Changing an antibody against a fungal single-stranded DNA-binding protein, one round at a time

Target, single-stranded DNA-binding protein from Mortierellaceae (possibly one domain of it): MVIIYLCHQPAIGSVRTLINKAIIVGRVGQDAETSQVGDRTVVHFSVATSETRKDDQDNLIQTTHWHRIVSWDQKRNPFLADRVHKGDLVYVEGPVHYKSYTGKDGTEKHLTEIVLKTFQSLSPKEHSKE
Starting antibody, VH and VL, each numbered sequentially from its first residue: VH: QVQLVESGGGLVKPGGSLRLSCAASGFTEYGSWISWVRQAPGKGLEWVGRINIRSSPITTDYAAPVKGRFTFSRDDSKNTLYLQMSSLKTEDTALYYCTTYVLDLDRFPFFIFYWGQGTLVTVSS VL: DIQMTQSPSSLSASVGDRVTITCRASQSIYSKLNWYQQKPGKAPKFLIYAADNLEGGVPSRFRGSGSGTDFTLTISSLQPEDFATYYCQQRRSIAWTFGQGTKVEIK

Folding the sequences together gives this model.
Amino acid sequence: MVIIYLCHQPAIGSVRTLINKAIIVGRVGQDAETSQVGDRTVVHFSVATSETRKDDQDNLIQTTHWHRIVSWDQKRNPFLADRVHKGDLVYVEGPVHYKSYTGKDGTEKHLTEIVLKTFQSLSPKEHSKE
Amino acid sequence: QVQLVESGGGLVKPGGSLRLSCAASGFTEYGSWISWVRQAPGKGLEWVGRINIRSSPITTDYAAPVKGRFTFSRDDSKNTLYLQMSSLKTEDTALYYCTTYVLDLDRFPFFIFYWGQGTLVTVSS
Amino acid sequence: DIQMTQSPSSLSASVGDRVTITCRASQSIYSKLNWYQQKPGKAPKFLIYAADNLEGGVPSRFRGSGSGTDFTLTISSLQPEDFATYYCQQRRSIAWTFGQGTKVEIK
């Protein structure tokens, strides 16, 4: 492991690197879905992670967190749409984005999504045909 | 809330033409597809084709039995899709539905499917 | 084309019965299967998204299961309003295909 320290020094031409990266390993909740926005495709899927804790009575409590993954990469999107399936174990990495939208009940709602930059399937390969 | 209303069905002779409309409202910022599905009397559901909405370029796909005879178009200013049918055959007799699916941000990444009530096309001598 | 085969084509059942309808795809559709209910003279009503996700407002007695090629719709305790025709639909391909339908009739 190489640790790189970014030092902010008062110097002419200093460069700062800002980091916005979520890293998730988890299970795909449903097969990947594709939407259109203008002339671009967007691939959507969710990834579940789980945490276990004990309550005051030593009962195990499991909490599941759902992470929204969106991909705007036009070259990768056909592969993602074909290969990302419910139950797959995946590695996903990318910046976290925060958005608001109007819910079906007319109220303002907020969502958090990870814009996919790095993806790796950790599940056994499947044979797929078009 | 998405709503779909079909119109333009009627009685037509074999070889004739007819234009169906699907008025569509209530879509979100994400584009979607309008599909046409038909149901012959007493029969099951059969996909006819689809056209994208609110997206560029206009993209269409047709089922083999209707390819070359049916043409989709849209008028974005009226939020209306058209299905132009020509060279109609008796086997085209059916109740024609338009249907769509939209991303449900409340239940990401699921889609919600909406159906119109259908418009009847009868092709007979 | 992906062929969808429903079984049975029809069944008779009494209120309170457990009803099971199966749908088989000619090739894997992963979980890309919807279920619909259709009553005479009405448009299809969307019941289940992606094999096992119940739509809002659909009673919990409905349950979907399966993946790949074999799928099941179960009604745990049949109610009078459940007498209808049920269709499965694959959406893996651009060209959707539907099962031929299963008519659930009162016994």
């Amino acid at each position: 492991m190489v640790i790189i320290y970014l030092c902010h020094q008062p110097a002419i031409g200093s460069v700062r690197t800002l980091i916005n990266k979520a890293i998730i390993v988890g299970r795909v909740g449903q097969d990947a879905e594709t939407s259109q926005v203008g002339d671009r495709t967007v691939v959507h899927f969710s990834v579940a992670t789980s945490e276990t804790r004990k309550d005051d009575q030593d009962n195990l409590i499991q909490t599941t967190h759902w992470h929204r993954i969106v991909s705007w990469d036009q070259k990768r999107n056909p592969f993602l749409a074909d290969r990302v399936h419910k139950g797959d174990l995946v590695y996903v990495e990318g910046p976290v984005h925060y958005k608001s939208y109007t819910g079906k009940d007319g109220t303002e709602k907020h969502l958090t999504e990870i814009v996919l930059k790095t993806f790796q399937s950790l599940s056994p390969k499947e044979h797929s045909k078009e | 809330q998405v709503q779909l209303v079909e119109s333009g069905g009627g009685l037509v002779k074999p070889g004739g033409s007819l234009r169906l409309s699907c008025a569509a409202s209530g879509f979100t910022e994400y584009g979607s597809w309008i599909s046409w599905v038909r149901q012959a009397p007493g029969k099951g559901l059969e996909w006819v084709g689809r056209i994208n909405i609110r997206s560029s370029p206009i993209t269409t796909d047709y089922a083999a039995p209707v390819k070359g005879r049916f043409t989709f178009s849209r008028d974005d200013s009226k939020n209306t899709l058209y299905l132009q049918m020509s060279s109609l055959k008796t086997e085209d007799t059916a109740l024609y539905y338009c249907t769509t699916y939209v991303l449900d941000l409340d239940r990401f990444p699921f889609f919600i499917f909406y159906w119109g009530q259908g418009t009847l096309v009868t092709v007979s001598s | 084309d992906i062929q969808m085969t429903q079984s049975p084509s029809s069944l008779s059942a009494s209120v309170g019965d457990r009803v099971t309808i199966t749908c088989r795809a000619s090739q894997s559709i992963y979980s890309k299967l919807n279920w619909y209910q259709q009553k005479p003279g009405k448009a299809p009503k969307f019941l289940i998204y992606a094999a096992d996700n119940l739509e809002g407002g659909v009673p919990s007695r409905f349950r979907g299961s399966g993946s790949g090629t074999d799928f099941t719709l179960t009604i745990s305790s049949l109610q009078p309003e459940d007498f209808a025709t049920y269709y499965c639909q694959q959406r893996r391909s651009i060209a959707w295909t539907f099962g031929q339908g299963t008519k659930v009739e009162i016994k």

Every structure and every effect described here was computed, with a structure prediction model's own judgment of the interface standing in for binding, and nothing was measured.

Round 1 took the starting design as the reference and made three changes: VH Y30R in CDR-H1, VL Y49R in the framework and VL R91Q in CDR-L3. Together they are predicted to be severely harmful, and the reference stayed as it was. In the reference, VH Tyr30 packed against target Val37 and His44, while VL Tyr49 hydrogen-bonded to target Glu33 and VL Arg91 formed a salt bridge with that same residue. The model gave no trustworthy pose for the variant, so its new contacts cannot be read. One likely problem is Arg30, which puts a charge where an aromatic ring had rested against nonpolar Val37.

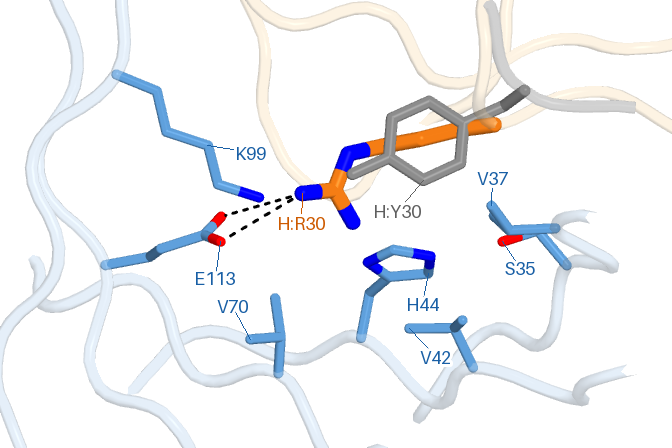
Close-up of VH Y30R, with the old side chain in gray, the new one in orange and target residues, including Val37, His44 and Lys99, in blue. Throughout, dashed lines are the polar contacts of just the one model drawn; the text follows the consensus of the predictions, so the two can differ.

Round 2 returned to the starting design and combined VH I58V in CDR-H2 with VH Y101K and VH R107E in CDR-H3. Predicted affinity was lower, so none of the three was kept. None of the original side chains had a lasting contact with the target. Lys101 gained one, a salt bridge with target Glu33, and VH Pro109 newly packed against target Gln30. Val58 and Glu107 still touched nothing steadily. The contacts therefore do not explain the loss: a new salt bridge on the model is no guarantee of a better design.

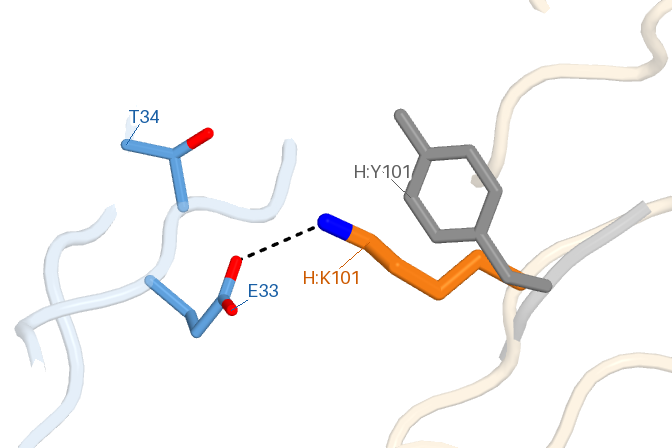
Close-up of VH Y101K beside target Glu33 and Thr34.

Round 3 tried VH N52Q in CDR-H2, VH I112Y in CDR-H3 and VL R92G in CDR-L3, again on the starting design. The trio scored below the reference and was dropped. Gln52 did pick up packing on target Gln36, but Tyr112 lost the slight contact Ile112 had with target Lys104, and Gly92 lost the light touch of Arg92 on target Asp82, Lys129 and Glu130. The whole pose also shifted. VH Phe108 moved off target His44 and Phe45 and onto Leu111, and VH Leu105 lost its backbone hydrogen bond to target Arg68. Losing those CDR-H3 contacts may have cost more than the new ones repaid, though which change caused the shift is unknown.

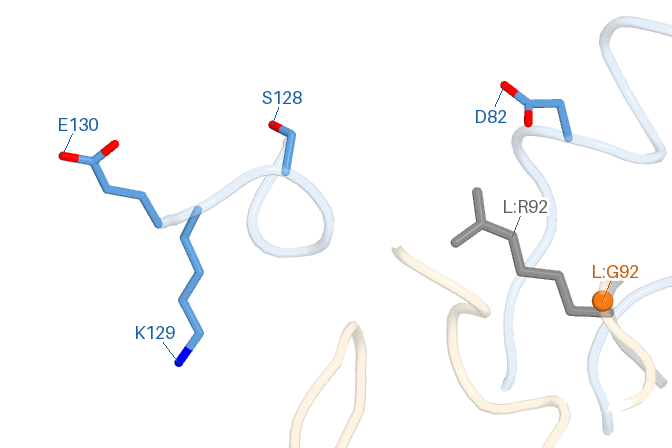
Close-up of VL R92G near target Asp82, Lys129 and Glu130.

Round 4 put VH S55P in CDR-H2 together with VL Y49N in the framework and VL R92Q in CDR-L3. This combination is predicted to boost binding, and all three changes were carried forward into a new reference. Ser55 had only grazed target Gln36 and Gly38, whereas Pro55 packed on Gly38. Its neighbors joined in: the side chain of VH Ser56 hydrogen-bonded to the backbone of Gly38, and VH Pro57 packed on target Asp39. VH Phe111 also reached His44. On the light chain, Asn49 gave up the hydrogen bond to Glu33 and Gln92 made no steady contact. The fuller CDR-H2 contact may account for the gain, but the three changes were never separated.

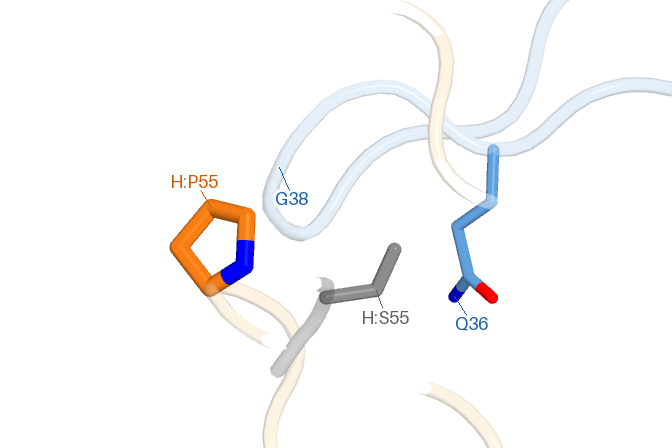
Close-up of VH S55P against target Gln36 and Gly38.

Round 5 changed the new reference at VH S56G in CDR-H2 and at VH D106G and F111W in CDR-H3. The result is predicted to be very damaging, and the reference was retained. Asp106 had been busy, with a salt bridge to target Lys109, a hydrogen bond to Tyr101, and both packing and a hydrogen bond to the backbone at Lys104. Ser56 held the backbone of Gly38, and Phe111 packed on Glu33 and His44. No dependable pose emerged for the variant. Glycine has no side chain with which to replace the contacts of Asp106, which probably contributed, but the share of each change is unresolved.

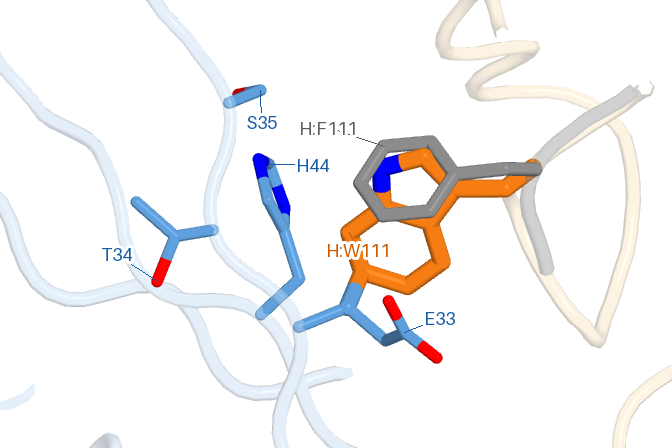
Close-up of VH F111W among target Glu33, Thr34, Ser35 and His44.

Round 6 tested VH P55G in CDR-H2, VH F111D in CDR-H3 and VL K32Q in CDR-L1. Predicted affinity was far lower, and the reference did not change. Pro55 had packed on Gly38 and Phe111 on Glu33 and His44. VL Lys32 had packed on target Asp31, its side chain also hydrogen-bonding to the backbone of Ala32. The model could not place the variant reliably. An aspartate at 111 would sit near Glu33, and repulsion between two negative charges is a plausible part of the trouble.

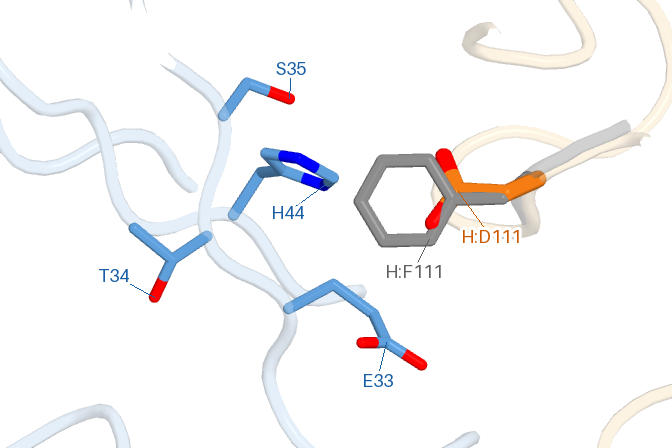
VH F111D laid onto the reference's pose, near target Glu33, Thr34, Ser35 and His44.

Round 7 revisited two of these positions with VH P55T, VH D106Q and VH F111N. The set is predicted to be tolerated, scoring about level with the reference, which was kept. Thr55 packed on Asp39 instead of Gly38. Gln106 lost the salt bridge to Lys109 but still packed on Tyr101 and hydrogen-bonded to the backbone of Lys104. Asn111 traded ring packing for a hydrogen bond to the backbone of Thr34. Elsewhere, VH Tyr30 gained a hydrogen bond to Lys99 and VH Pro109 gained contacts with His44 and Ser46, while Ser56, Pro57 and Leu105 lost contacts with Gly38, Asp39 and Arg68. Polar replacements that found new partners may have balanced what was lost.

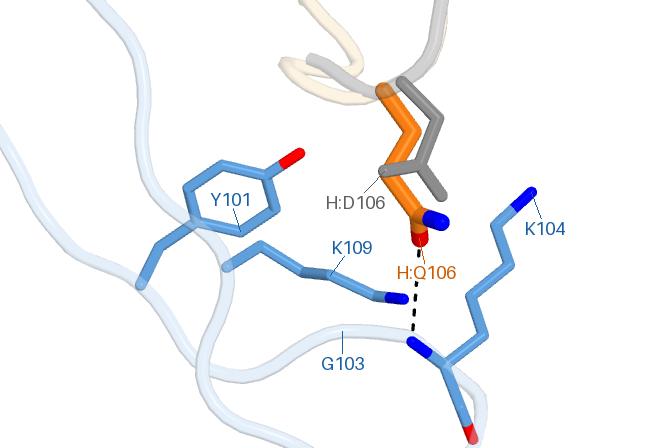
Close-up of VH D106Q near target Tyr101, Lys104 and Lys109.

Round 8 joined VH D106G and VH F111I in CDR-H3 with VL K32E in CDR-L1. It scored far below the reference and was discarded. The Asp106 contacts with Tyr101, Lys104 and Lys109 were again at stake, as were the packing of Phe111 and the hold of VL Lys32 on Asp31 and Ala32. The prediction offered no reliable arrangement to replace them. Glu32 would reverse the charge facing target Asp31, so repulsion there is a reasonable suspicion, but not one this round can isolate.

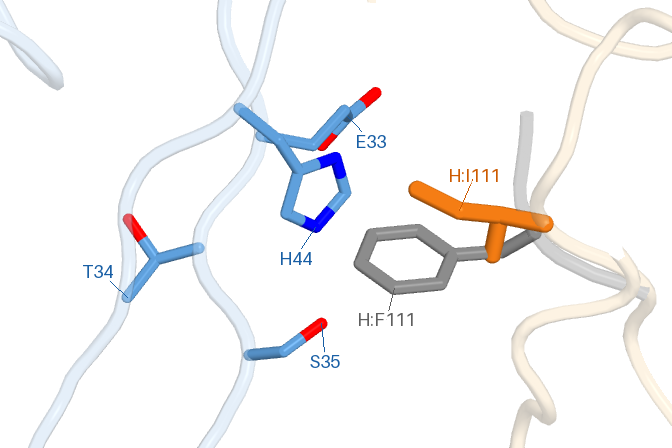
VH F111I laid onto the reference's pose, near target Glu33, Thr34, Ser35 and His44.

Round 9 paired VH Y30R in CDR-H1 with VH N52D in CDR-H2 and VH F110W in CDR-H3. Once more the predicted effect was strongly harmful, and nothing was kept. Tyr30 packed on Val37 in the reference and Phe110 on Gln30, while Asn52 had no steady contact to lose. The variant's pose was too uncertain to interpret. Arg30 had now appeared in two different sets with the same poor outcome, which fits the idea that a charged chain is a weak substitute for the ring beside Val37.

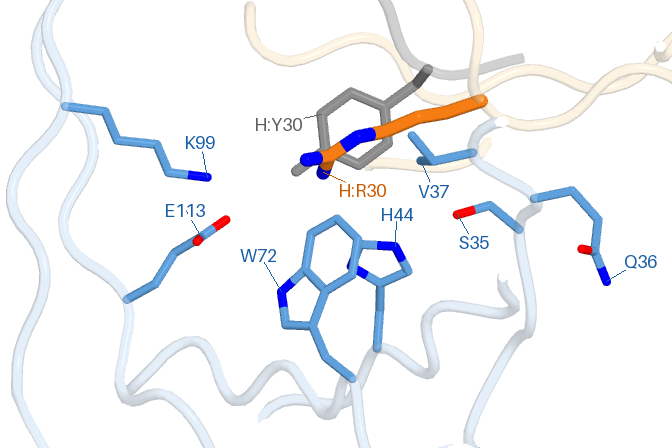
Close-up of VH Y30R near target Val37, His44, Trp72 and Lys99.

Round 10 made VH S56I in CDR-H2, VH I112V in CDR-H3 and VL Y30I in CDR-L1. The combination is predicted to diminish binding, and the reference held. Ile56 packed on Gly38 but lost the hydrogen bond to its backbone. The smaller Val112 only grazed Lys104, where Ile112 had packed. VL Ile30 kept the contact with His85 and added Asp31. VH Phe111 gained Thr34 and Ser35, and VL Ser31 gained a hydrogen bond to Asp31, but the backbone pairing of VH Gly31 with Gln36 disappeared, along with the packing of Pro57 on Asp39 and of Asp106 on Lys104. Part of the loss may be that isoleucine's side chain cannot hydrogen-bond as serine's does.

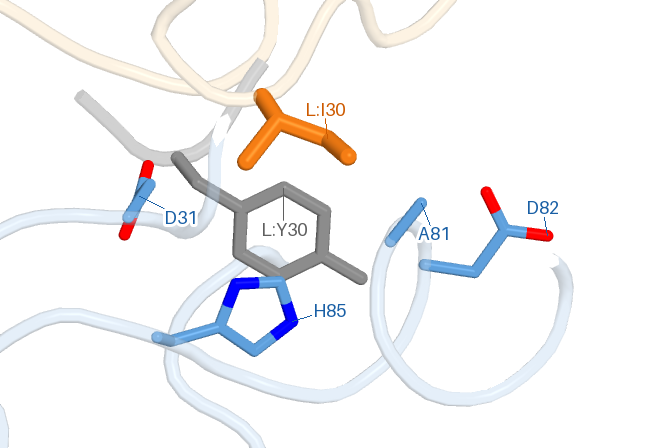
Close-up of VL Y30I near target Asp31, Ala81, Asp82 and His85.

Round 11 altered VH G31S in CDR-H1 and VH L103H and F108Y in CDR-H3. These changes are predicted to be highly damaging, and they were not carried forward. Here the contacts could be read. Ser31 merely brushed Gln36, losing the backbone pairing, and His103 still packed on His44. Tyr108 gained hydrogen bonds to His44 and to the backbone of Ile69, but no longer packed on Val70 or Ser46. VH Tyr30 gained contacts with His44 and Lys99, and Pro109 with Glu33, while Asp106 lost its packing on Lys104 and Phe111 lost His44. Tyrosine's added polar group may suit the nonpolar surroundings of Val70 poorly, though the contacts do not account for so large a drop.

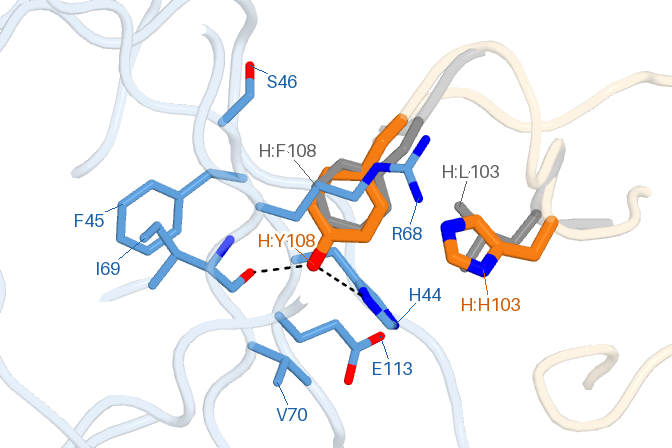
Close-up of VH F108Y and L103H near target His44, Phe45, Arg68, Ile69 and Val70.

Round 12 introduced VH L105Y and VH D106P in CDR-H3 and VL Y30S in CDR-L1. Predicted affinity fell steeply, leaving the reference in place. Leu105 had packed on Tyr101 and Leu111 and made a backbone hydrogen bond to Arg68, Asp106 had its polar contacts nearby, and VL Tyr30 packed on His85. No credible pose was found for the replacements. Proline has no polar side chain to take over from Asp106, whereas Gln106, tolerated earlier, had kept a hydrogen bond to Lys104. That may be one factor among the three.

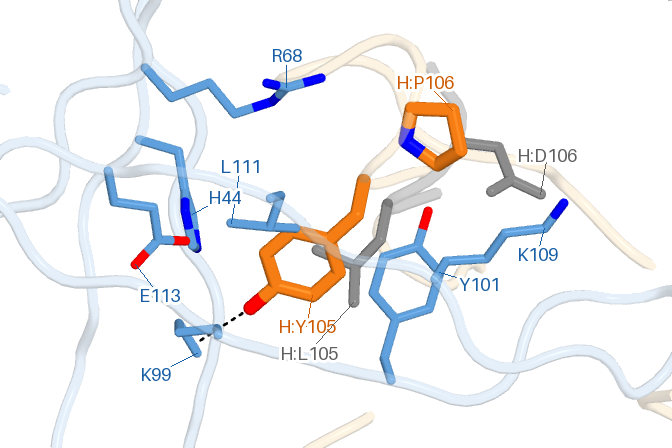
Close-up of VH L105Y and D106P near target Arg68, Tyr101, Lys109 and Leu111.

Round 13 combined VH S56Y in CDR-H2 with VH D106N and VH F111Y in CDR-H3. The outcome is predicted to be markedly harmful, and the reference remained. On paper two of these are gentle: Asn106 stays polar while losing the charge, and Tyr111 keeps the ring. The change at 56 is bolder, since tyrosine is much bulkier than serine and might crowd the spot where Ser56 met Gly38. With no settled pose to examine, that remains a guess.

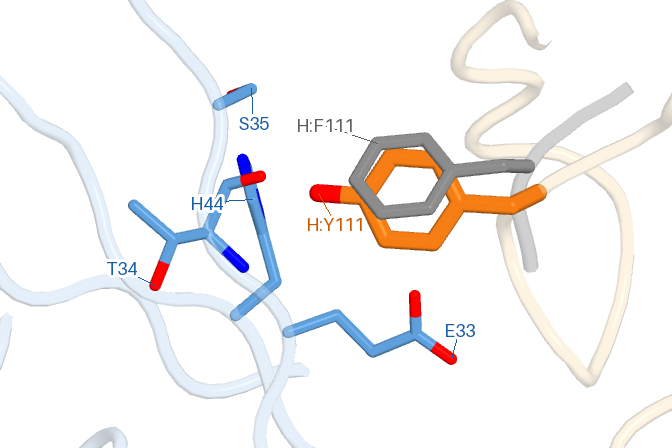
Close-up of VH F111Y among target Glu33, Thr34, Ser35 and His44.

Round 14 tried VH Y30L and VH G31R in CDR-H1 with VH F108T in CDR-H3. It scored far below the reference and was rejected. Tyr30 had packed on Val37, Gly31 had paired backbone to backbone with Gln36, and Phe108 had packed across His44, Phe45, Ser46, Arg68 and Val70. The variant's placement was unreliable. Threonine is much smaller than phenylalanine and has no ring, so it probably could not cover the same surface.

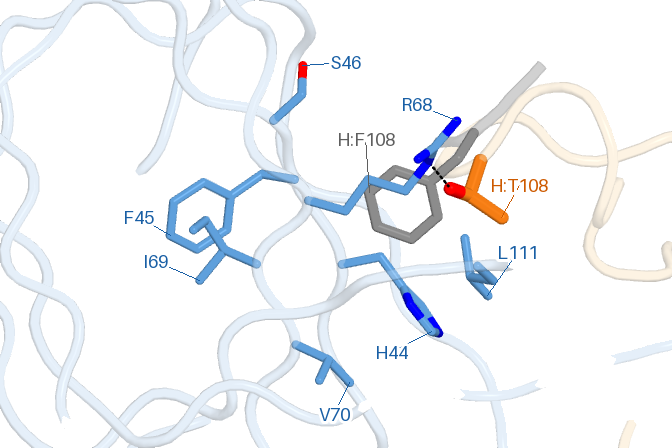
Close-up of VH F108T near target His44, Phe45, Arg68, Ile69 and Val70.

Round 15 exchanged VH L105M in CDR-H3 and VL Y30W and K32R in CDR-L1. The three are predicted to be advantageous together, and all were carried into a new reference. Met105 kept the backbone hydrogen bond to Arg68 and the packing on Tyr101, though not on Leu111. Trp30 still packed on His85, and Arg32 repeated both contacts of Lys32, with Asp31 and with the backbone of Ala32. Asp106 lost its packing on Lys104 and Phe108 its packing on Ser46. The contact list shows no clear source of the gain; tryptophan's larger aromatic surface against His85 is one possibility.

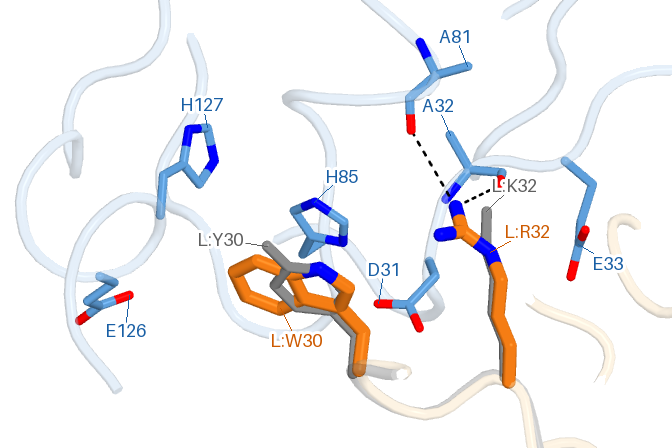
Close-up of VL K32R and Y30W near target Asp31, Ala32, His85 and Glu126.

Round 16 applied VH S56V in CDR-H2, VH F108T in CDR-H3 and VL S31D in CDR-L1 to that reference. Predicted affinity was much lower, and the reference survived. Ser56 had packed on Gln36 and hydrogen-bonded to the backbone of Gly38, Phe108 had covered His44, Phe45, Arg68 and Val70, and VL Ser31 had made a backbone hydrogen bond to target Asp31. The model found no convincing pose for the variant. An aspartate at VL 31 would bring a second negative charge close to target Asp31, which may have added to the damage.

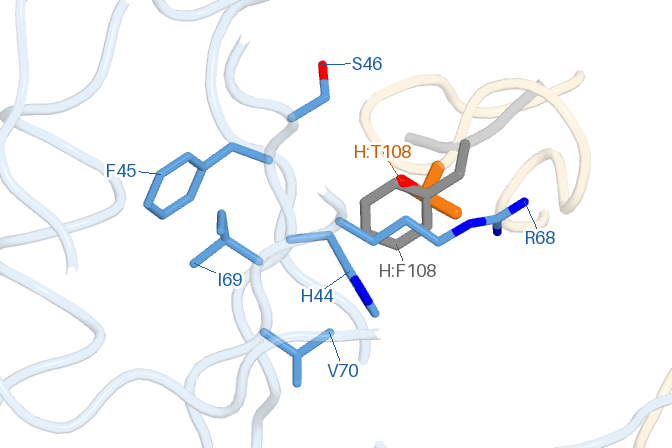
VH F108T laid onto the reference's pose, near target His44, Phe45, Arg68, Ile69 and Val70.

The best design overall is therefore the reference from round 15, predicted to bind better than the start. It carries VH S55P/L105M and VL Y30W/K32R/Y49N/R92Q.

Best design, VH and VL: VH: QVQLVESGGGLVKPGGSLRLSCAASGFTEYGSWISWVRQAPGKGLEWVGRINIRPSPITTDYAAPVKGRFTFSRDDSKNTLYLQMSSLKTEDTALYYCTTYVLDMDRFPFFIFYWGQGTLVTVSS VL: DIQMTQSPSSLSASVGDRVTITCRASQSIWSRLNWYQQKPGKAPKFLINAADNLEGGVPSRFRGSGSGTDFTLTISSLQPEDFATYYCQQRQSIAWTFGQGTKVEIK

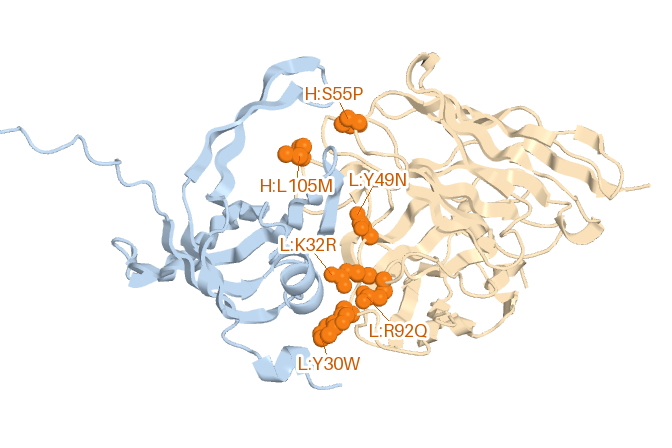
The whole final complex, with the target in pale blue, the binder in pale orange and the side chains that differ from the start as orange spheres.

What the predictions favor is a heavy chain that covers the target's His44, Phe45 and Val70 with aromatic and nonpolar side chains. VH Phe108 is central: threonine and tyrosine there both appeared only in sets that fell sharply. VH Tyr30 likewise looks best left aromatic, since arginine and leucine fared badly, and VH Gly31 did no better as serine or arginine. Beside them, VH Asp106 meets Tyr101 and Lys109. It seems to need a polar side chain of adequate reach: glutamine was tolerated, while glycine, proline and asparagine came with large losses. VH Phe111 is less clear, because asparagine was tolerated but tryptophan, tyrosine, isoleucine and aspartate all sat in failing sets.

In CDR-H2, small Ser56 holding the backbone of Gly38 is favored over glycine or bulkier side chains, and position 55 accepted proline or threonine. On the light chain, the target's acidic Asp31 and Glu33 call for basic partners at positions 32 and 91, and His85 for a large aromatic at 30. Acidic side chains facing Asp31 or Glu33 are best avoided. VL 49 and 92 appear freer, since both lost contacts in a set that improved. Because changes always came in threes, each of these lessons is a pattern across sets, not an isolated effect.